# Substitutions in a nanobody against RelE/StbE

Our target is the mRNA interferase RelE/StbE from Gammaproteobacteria: MTYELEFSEKAWKEWQKLGPTLKEQFKKKLQERLVNPHVPADRLSGLGNAYKIKLRTAGYRLVYRVVDEVLVVTVIAVGKRERGSVYQQARKR

Here is our starting nanobody, numbered sequentially along its chain: QLQLVESGGGLVQAGGSMRLSCAASRNIIYYQLGWHRQAPGKQRELVAKIGGLRINYADSVKGRFTISRDNTKNTVYLQMNSLKVEDTAVYYCAAFDSSLRERYWGQGTQVTVSS

Backbone model:
């Protein structure tokens, strides 16, 4: 069963700022997560069904929420880890 | 560029069945997929769409039409049963890419239901 991908408005604006190489790297990982979105090692505590995707060599993070009732993966934040703000923004969203 | 090619259209008698297929040029896991139709003199309308579990049908086709997808074959289907003359239209396959907010269309396939 494959989950549907969507972006929140704020995450989409952050996504648009990424270069094509970073977008392609995240898209490959998102494709895997759309098949199996619950990855315990990447779950973010205190955010319900939210998970991270890391691009280790680039220092970028993507945070998504899983809505199992309708099989949706919603990207809620994208950004560089070093700013600290990607997880803070995900918590406010 | 995502390309979509419809097939399976043609002439069918009222009460009959027909299955439309839409082959995509690349992996469709990413896309919300759907079928639209345009009858002569009318605006194009949504017939069915499918995301994960989110399936929506136009009221006029509920219970008669079934949308499905096969991600391993990069194909989306529309099974049309109990066809009526008012189902006559050009049927278009559509795919929506949420990461680009772009919709892609096929060329359309004619479905003609005769009484």
């Amino acid at each position: 069963m494959t989950y549907e991908l969507e972006f929140s408005e704020k995450a989409w604006k952050e996504w648009q700022k990424l270069g094509p190489t970073l977008k392609e790297q995240f898209k490959k990982k998102l494709q895997e997560r759309l098949v199996n979105p619950h990855v315990p090692a990447d779950r973010l505590s205190g955010l319900g069904n939210a998970y991270k995707i890391k691009l280790r060599t680039a220092g970028y993070r993507l945070v998504y929420r899983v809505v199992d009732e309708v099989l949706v993966v919603t990207v809620i934040a994208v950004g560089k880890r070093e700013r600290g703000s990607v997880y803070q923004q995900a918590r406010k969203r | 560029q995502l390309q979509l090619v419809e097939s399976g259209g043609g002439l069918v008698q009222a009460g009959g069945s027909m299955r439309l297929s839409c082959a995509a040029s690349r992996n469709i896991i990413y896309y919300q997929l759907g079928w639209h139709r345009q009858a002569p003199g009318k605006q194009r309308e949504l017939v069915a769409k499918i995301g994960g579990l989110r399936i929506n049908y136009a009221d006029s086709v509920k219970g008669r039409f079934t949308i499905s997808r096969d991600n391993t074959k990069n194909t989306v289907y529309l099974q049309m049963n109990s066809l009526k003359v008012e189902d006559t239209a050009v049927y278009y396959c559509a795919a929506f890419d949420s990461s680009l907010r772009e919709r892609y269309w096929g060329q359309g396939t004619q479905v003609t239901v005769s009484s």

All the structures and binding outcomes that follow are computed, and none has been measured.

1. We begin with Ser98Tyr in the binder's CDR3, and the predicted verdict is much weaker binding. The serine makes a hydrogen bond to the backbone of target Leu5, which a much longer side chain is unlikely to reproduce. The variant cannot be placed reliably on the target, so the cause stays open. The starting design remains the current lead.

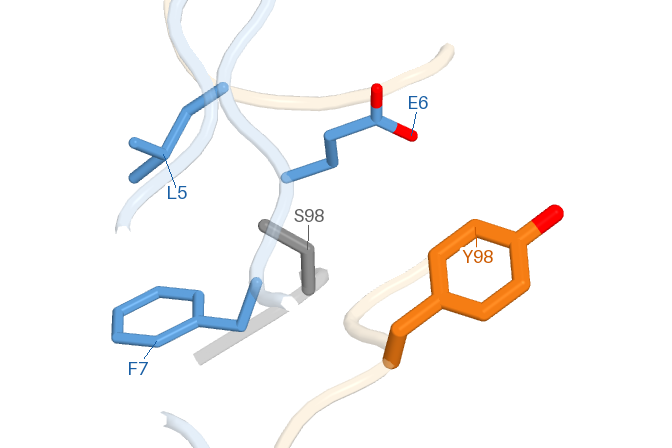
Ser98Tyr is laid onto the earlier pose, with the old side chain gray, the new one orange, and target Leu5, Glu6 and Phe7 blue. Here and below, any dashes link polar atoms that lie close in one sampled model; only those that persist from model to model count as bonds in the text.

2. We would expect Arg26Ser/Gly52Ala to bind more weakly than the current lead. Binder Arg26, in CDR1, has no consistent partner, while Gly52, in CDR2, grazes target Thr2, Tyr3, Glu4 and Leu71. Even a methyl group might crowd that approach, but with two substitutions and no dependable structure we cannot assign blame.

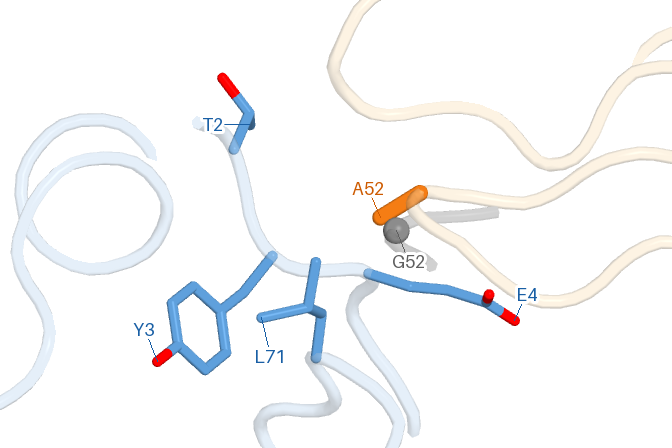
Gly52Ala is shown beside target Thr2, Tyr3, Glu4 and Leu71.

3. Next the binder is modified through Ser98Phe, and its predicted affinity falls. Phenylalanine has no hydroxyl to offer the backbone of target Leu5, and the model is too uncertain to say where the ring goes. In the starting sequence, then, both aromatic replacements fare worse than serine.

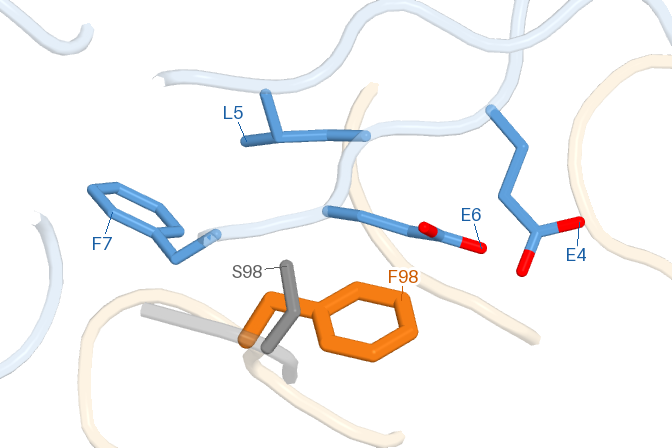
Ser98Phe is shown with target Glu4, Leu5, Glu6 and Phe7.

4. Where Tyr30Leu/Ser98Ala/Ser99Leu is made, modelled affinity climbs. In CDR1, Tyr30 lies against target Leu5, Lys27 and Gln31; leucine gives up Leu5 but adds the target's own Leu30 and Leu34. Binder Ala98 trades the hydrogen bond for packing against target Leu5. Binder Leu99 keeps the contacts with target Phe7 and Trp15, including a hydrogen bond from its own backbone to Trp15, and also reaches Leu5 and Lys27. Broader hydrophobic contact probably helps, although this trial credits no single substitution. All three pass into the current lead.

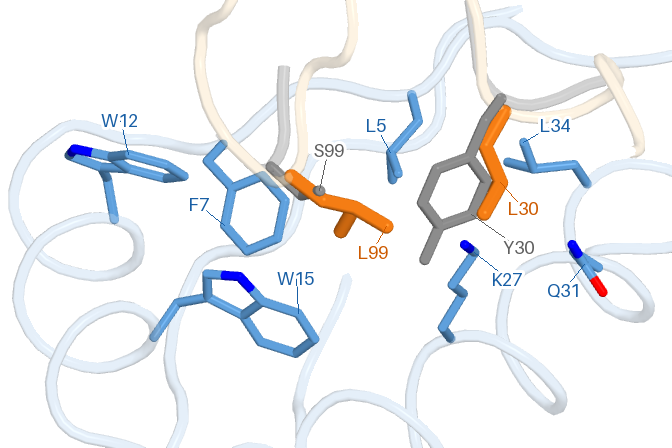
Ser99Leu and Tyr30Leu appear among target Leu5, Phe7, Trp12, Trp15, Lys27, Gln31 and Leu34.

5. The computed affinity of Gln32Lys/Leu99Ile, set against the current lead, comes out behind. In CDR1, Lys32 replaces a hydrogen bond to target Glu4 with a salt bridge. Ile99 touches the same four residues as leucine, but its backbone hydrogen bond moves from target Trp15 to Trp12. The contacts do not clearly explain the loss. Perhaps isoleucine's branching near the backbone disturbs the loop, or the salt bridge fails to repay the cost of stripping water from lysine.

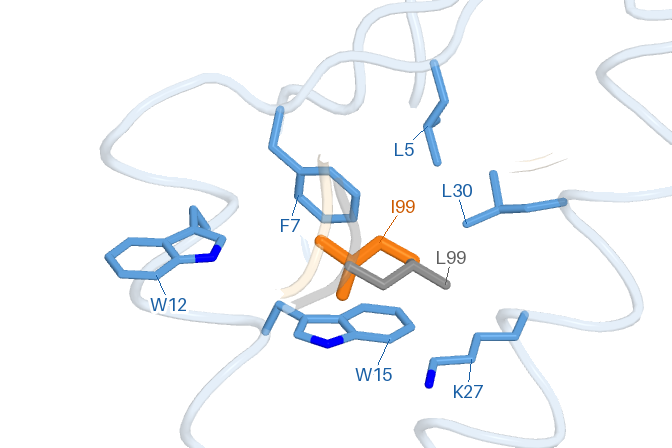
Leu99Ile is shown with target Leu5, Phe7, Trp12, Trp15, Lys27 and Leu30.

6. For Ala98Tyr/Leu99Ser, the predicted verdict is improved binding. Binder Tyr98 rests against target Glu4 as well as Leu5, while binder Gln32 stops packing against Glu4. Ser99 keeps target Trp15 and Lys27 but lets go of Leu5 and Phe7. This becomes the current lead. Notice that it differs from the variant in trial 1 only by leucine at binder position 30. Since Tyr30 also touches target Leu5, we might infer that the two tyrosines compete for space.

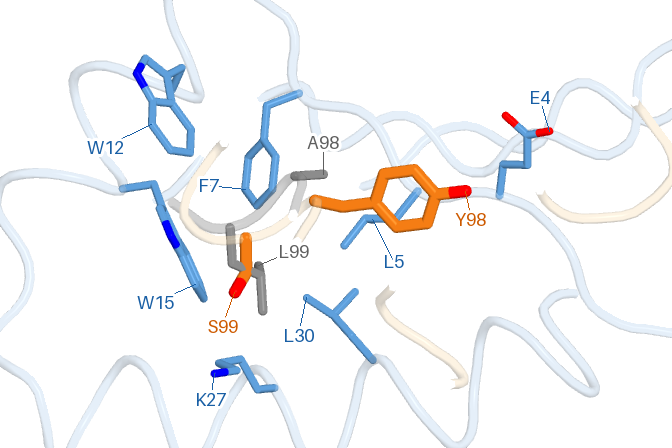
Leu99Ser and Ala98Tyr appear with target residues including Glu4, Leu5, Phe7, Trp15 and Lys27.

7. We would expect Asn27Tyr to bind far more weakly than the current lead. This CDR1 asparagine only brushes target Gln31, and the variant has no trustworthy placement, so the contacts leave the drop unexplained. A residue with little contact is not necessarily free to change.

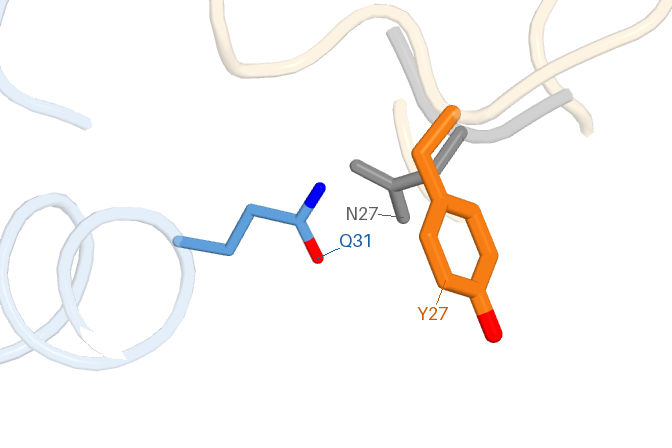
Asn27Tyr is shown next to target Gln31.

8. The binder now takes Gly52Glu/Leu100Glu, and its computed affinity falls sharply. Gly52 skims target Thr2 and Glu4, and Leu100, in CDR3, skims target Trp12. No reliable complex emerges. Bulk and negative charge beside target Glu4 are plausible problems, but we cannot separate them from the loss of the leucine.

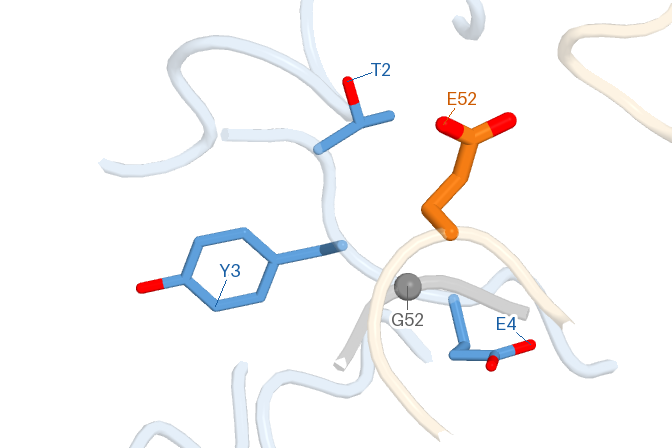
Gly52Glu is shown beside target Thr2, Tyr3 and Glu4.

9. Where Leu53Ile/Tyr98Lys/Ser99Asp is made, predicted affinity drops steeply, and the binder shifts on the target. Position 53, in CDR2, leaves target Met1 and Leu71 for Glu4. Lys98 loses the tyrosine's packing and merely grazes target Trp12. Asp99 contacts target Trp12, hydrogen-bonds to Trp15 and forms a salt bridge with Lys23. Binder Asn27 and Ile29 gain contacts, but binder Leu30 loses target Leu30, Gln31 and Leu34. The new interactions apparently cannot make up for the lost hydrophobic packing.

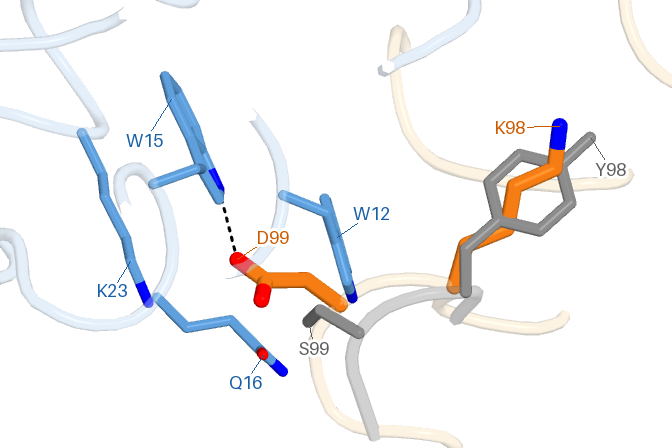
Ser99Asp and Tyr98Lys appear near target Trp12, Trp15, Gln16 and Lys23, with the old binder laid onto the new pose.

10. The modelled affinity of Gly51Arg/Tyr98Leu/Arg101Lys comes out far behind the current lead. Binder Arg101, in CDR3, does three jobs: it forms a salt bridge with target Glu9, lies against Trp12 and hydrogen-bonds to the backbone of Phe7. Lysine keeps the charge but lacks the flat guanidinium group that suits this combination. The binder also loses the Tyr98 ring and gains a long side chain where Gly51, in CDR2, brushes target Glu4. Without a credible structure, any of the three could be responsible.

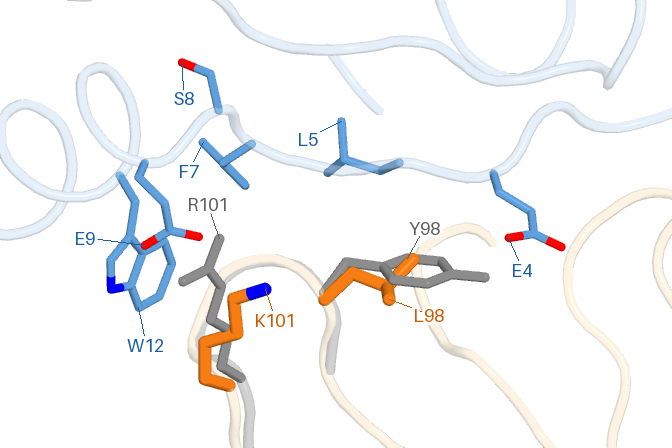
Tyr98Leu and Arg101Lys are laid onto the earlier pose beside target Glu4, Leu5, Phe7, Ser8, Glu9 and Trp12.

11. For Leu30Phe/Gly51Met/Leu53Gln, the computed verdict is much weaker binding. A rigid ring replaces the leucine that fits against the target helix from Lys27 to Leu34. Methionine adds bulk near target Glu4, and polar glutamine replaces the hydrophobic partner of target Met1 and Leu71. Each could hurt, and the predicted complex is too uncertain to tell us which does.

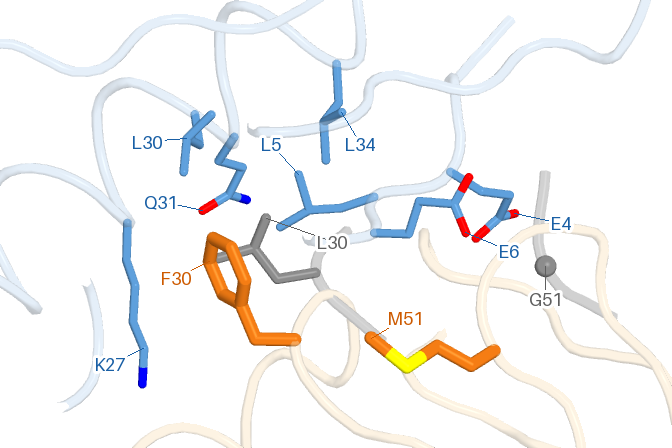
Leu30Phe and Gly51Met appear with target Glu4, Leu5, Glu6, Lys27, Leu30, Gln31 and Leu34.

12. We would expect Ser99Leu/Arg101Ile to bind much more weakly than the current lead. Leu99 regains target Leu5 and Phe7, but Ile101 holds on to none of arginine's partners, target Phe7, Glu9 and Trp12. The binder moves, gaining some CDR1 contacts while its Leu53 loses target Met1 and Leu71 and its Tyr98 loses Glu4. Because Leu99 makes the same contacts as in trial 4, suspicion falls on the missing arginine.

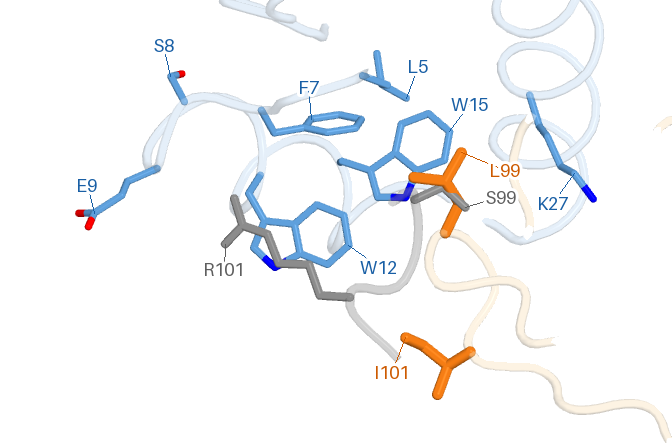
Ser99Leu and Arg101Ile are shown with target residues including Leu5, Phe7, Glu9, Trp12 and Trp15.

13. Here the binder is changed through Gly51Ala/Tyr98Lys/Ser99Lys, and its predicted affinity plunges. Gly51 lies near target Glu4, Tyr98 covers Glu4 and Leu5, and Ser99 meets Trp15 and Lys27. We have no reliable view of the new contacts. Two lysines seem poorly matched to a largely hydrophobic patch that already has a lysine beside it, though the alanine may contribute too.

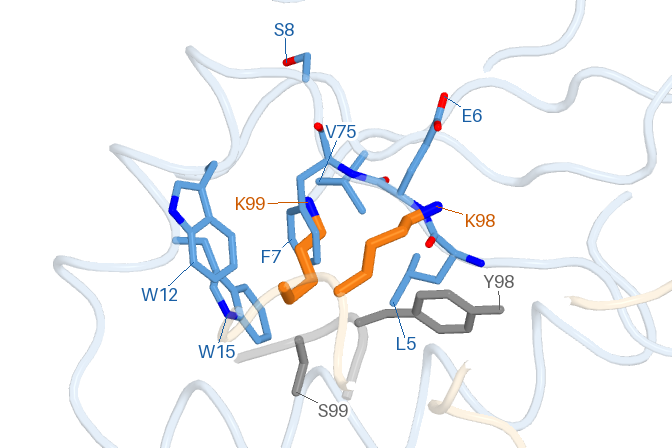
Ser99Lys and Tyr98Lys are laid onto the earlier pose near target residues including Leu5, Glu6, Phe7, Trp12 and Trp15.

14. With Leu30Tyr/Gly52Lys/Leu100Glu, modelled affinity slips a long way, and no convincing complex is found. Tyrosine returns to binder position 30 alongside Tyr98, as in trial 1, and Glu100 again replaces a light contact with target Trp12. A positive charge at position 52 might seem suited to target Glu4, but it does not rescue this combination.

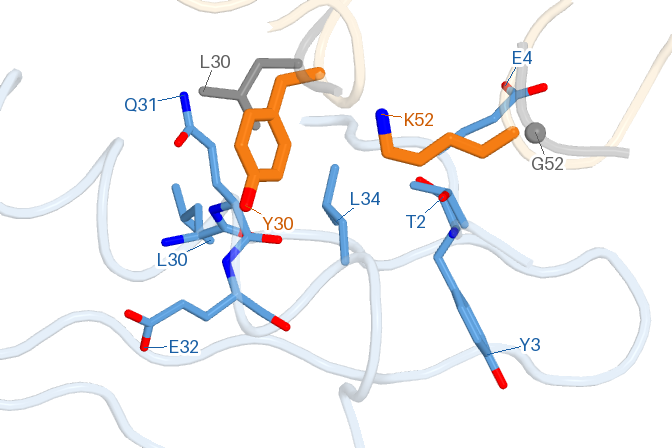
Leu30Tyr and Gly52Lys are laid onto the earlier pose by target Thr2, Tyr3, Glu4, Leu30, Gln31, Glu32 and Leu34.

15. The predicted affinity of Ser99Leu, set against the current lead, comes out ahead. Leucine adds target Leu5 and Phe7 to its contacts with Trp15 and Lys27, and the backbone hydrogen bond survives. Elsewhere, binder Arg54 gains target Val72, while binder Leu53 loses target Met1 and binder Arg101 loses its bond to target Phe7. Filling the hydrophobic patch probably outweighs those losses, and this variant becomes the current lead. We can now attribute the gain in trial 6 to Tyr98, and the loss in trial 12 to Arg101Ile.

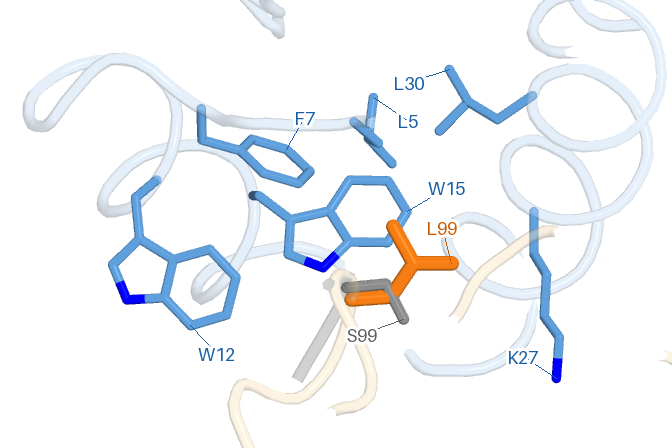
Ser99Leu is shown among target Leu5, Phe7, Trp12, Trp15, Lys27 and Leu30.

16. For Leu30His/Gly51Arg/Arg54Trp, the modelled verdict is far weaker binding. Binder Arg54, in CDR2, forms salt bridges with target Glu4 and Glu6 and lies along Val70 and Val72; tryptophan cannot supply that charge. Histidine brings polarity to the contact with the target helix, and arginine again replaces binder Gly51. The variant's placement is unresolved, as is each substitution's share of the loss.

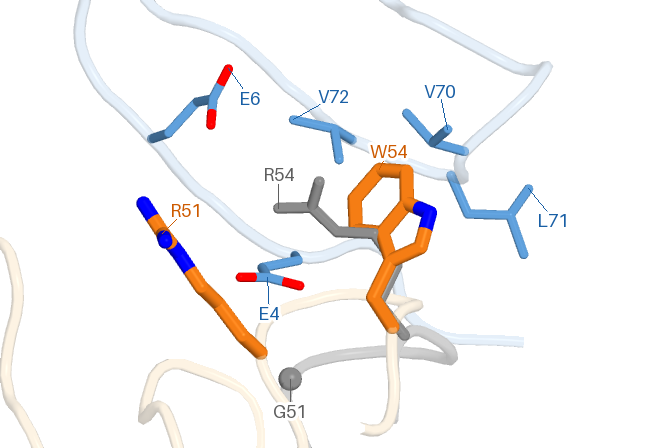
Arg54Trp and Gly51Arg are laid onto the earlier pose with target Glu4, Glu6, Val70, Leu71 and Val72.

17. We would expect Arg54Thr to bind more weakly than the current lead. Short, neutral threonine makes only glancing contact with target Glu4 and Val70, giving up both salt bridges and the packing along the two valines. This single substitution suggests that arginine's combination of charge and reach matters here.

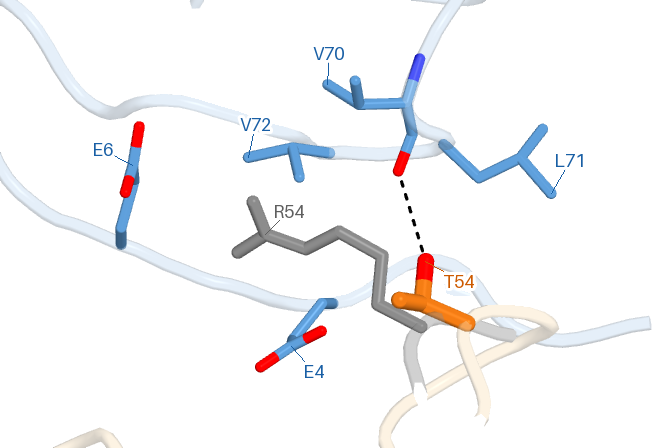
Arg54Thr is shown with target Glu4, Glu6, Val70, Leu71 and Val72.

18. The binder is modified through Gly52Thr, and its computed affinity falls steeply. Glycine sits lightly against target Thr2, Tyr3 and Glu4; threonine presses against Glu4, and the binder repositions. CDR1 gains contacts with target Gln31 and Leu5, but binder Leu30 loses target Lys27 and binder Leu53 loses target Leu71. We can infer that there is little room for a side chain here, which fits the earlier trials at position 52.

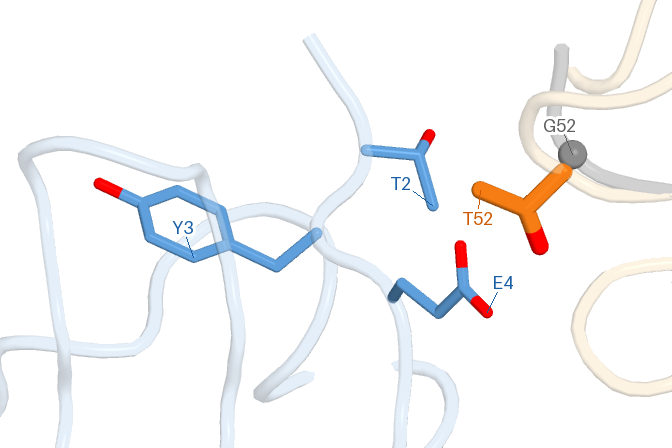
Gly52Thr appears beside target Thr2, Tyr3 and Glu4, with the old binder laid onto the new pose.

19. Where Gly52Asn/Leu99Trp is made, predicted affinity drops heavily. Asparagine puts a side chain into that same close approach, and tryptophan may overfill the space that leucine occupies among target Leu5, Phe7, Trp15 and Lys27. With no dependable structure, both explanations remain tentative.

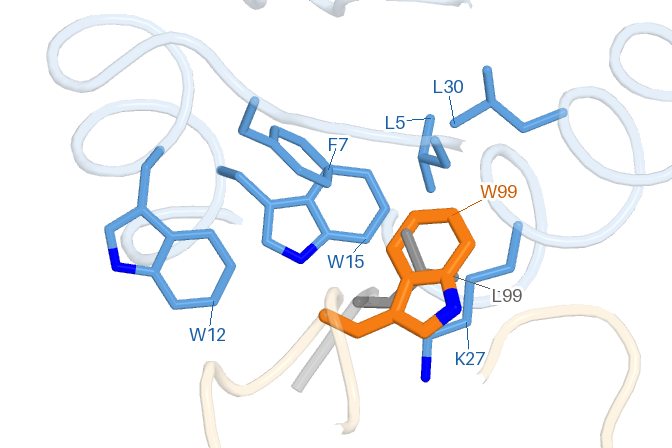
Leu99Trp is shown with target Leu5, Phe7, Trp12, Trp15, Lys27 and Leu30.

The best of the series is the trial 15 variant, which carries Tyr30Leu/Ser98Tyr/Ser99Leu, has a confidently modelled interface and is predicted to bind far better than the start: QLQLVESGGGLVQAGGSMRLSCAASRNIILYQLGWHRQAPGKQRELVAKIGGLRINYADSVKGRFTISRDNTKNTVYLQMNSLKVEDTAVYYCAAFDYLLRERYWGQGTQVTVSS

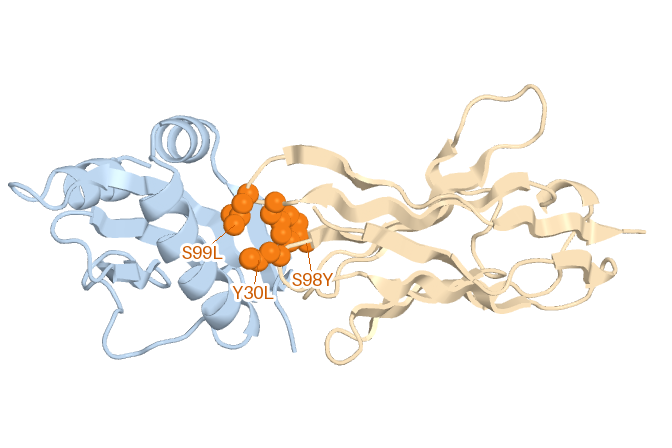
The whole final complex shows the target in pale blue, the binder in pale orange, and the side chains that differ from the start as orange spheres.

So what does this target want from a binder? The predictions favor hydrophobic side chains of the appropriate size: leucine at binder position 30 against the target helix from Lys27 to Leu34, and leucine at 99 among target Leu5, Phe7 and Trp15. They favor tyrosine at 98, over target Glu4 and Leu5, when position 30 is leucine. They also favor two arginines that combine charge with packing, Arg54 at target Glu4 and Glu6, and Arg101 at target Glu9 and Trp12. Binder Ile29 and Leu53 add further packing, and framework Asn71 hydrogen-bonds to target Thr2, although no trial tests these three individually.

The predictions argue against replacing Gly52, pairing tyrosines at 30 and 98, putting tyrosine at 27, or exchanging either arginine for a shorter, neutral residue. More tentatively, since these substitutions come only in combinations, they favor keeping Gly51 and avoiding charges at positions 98 through 100.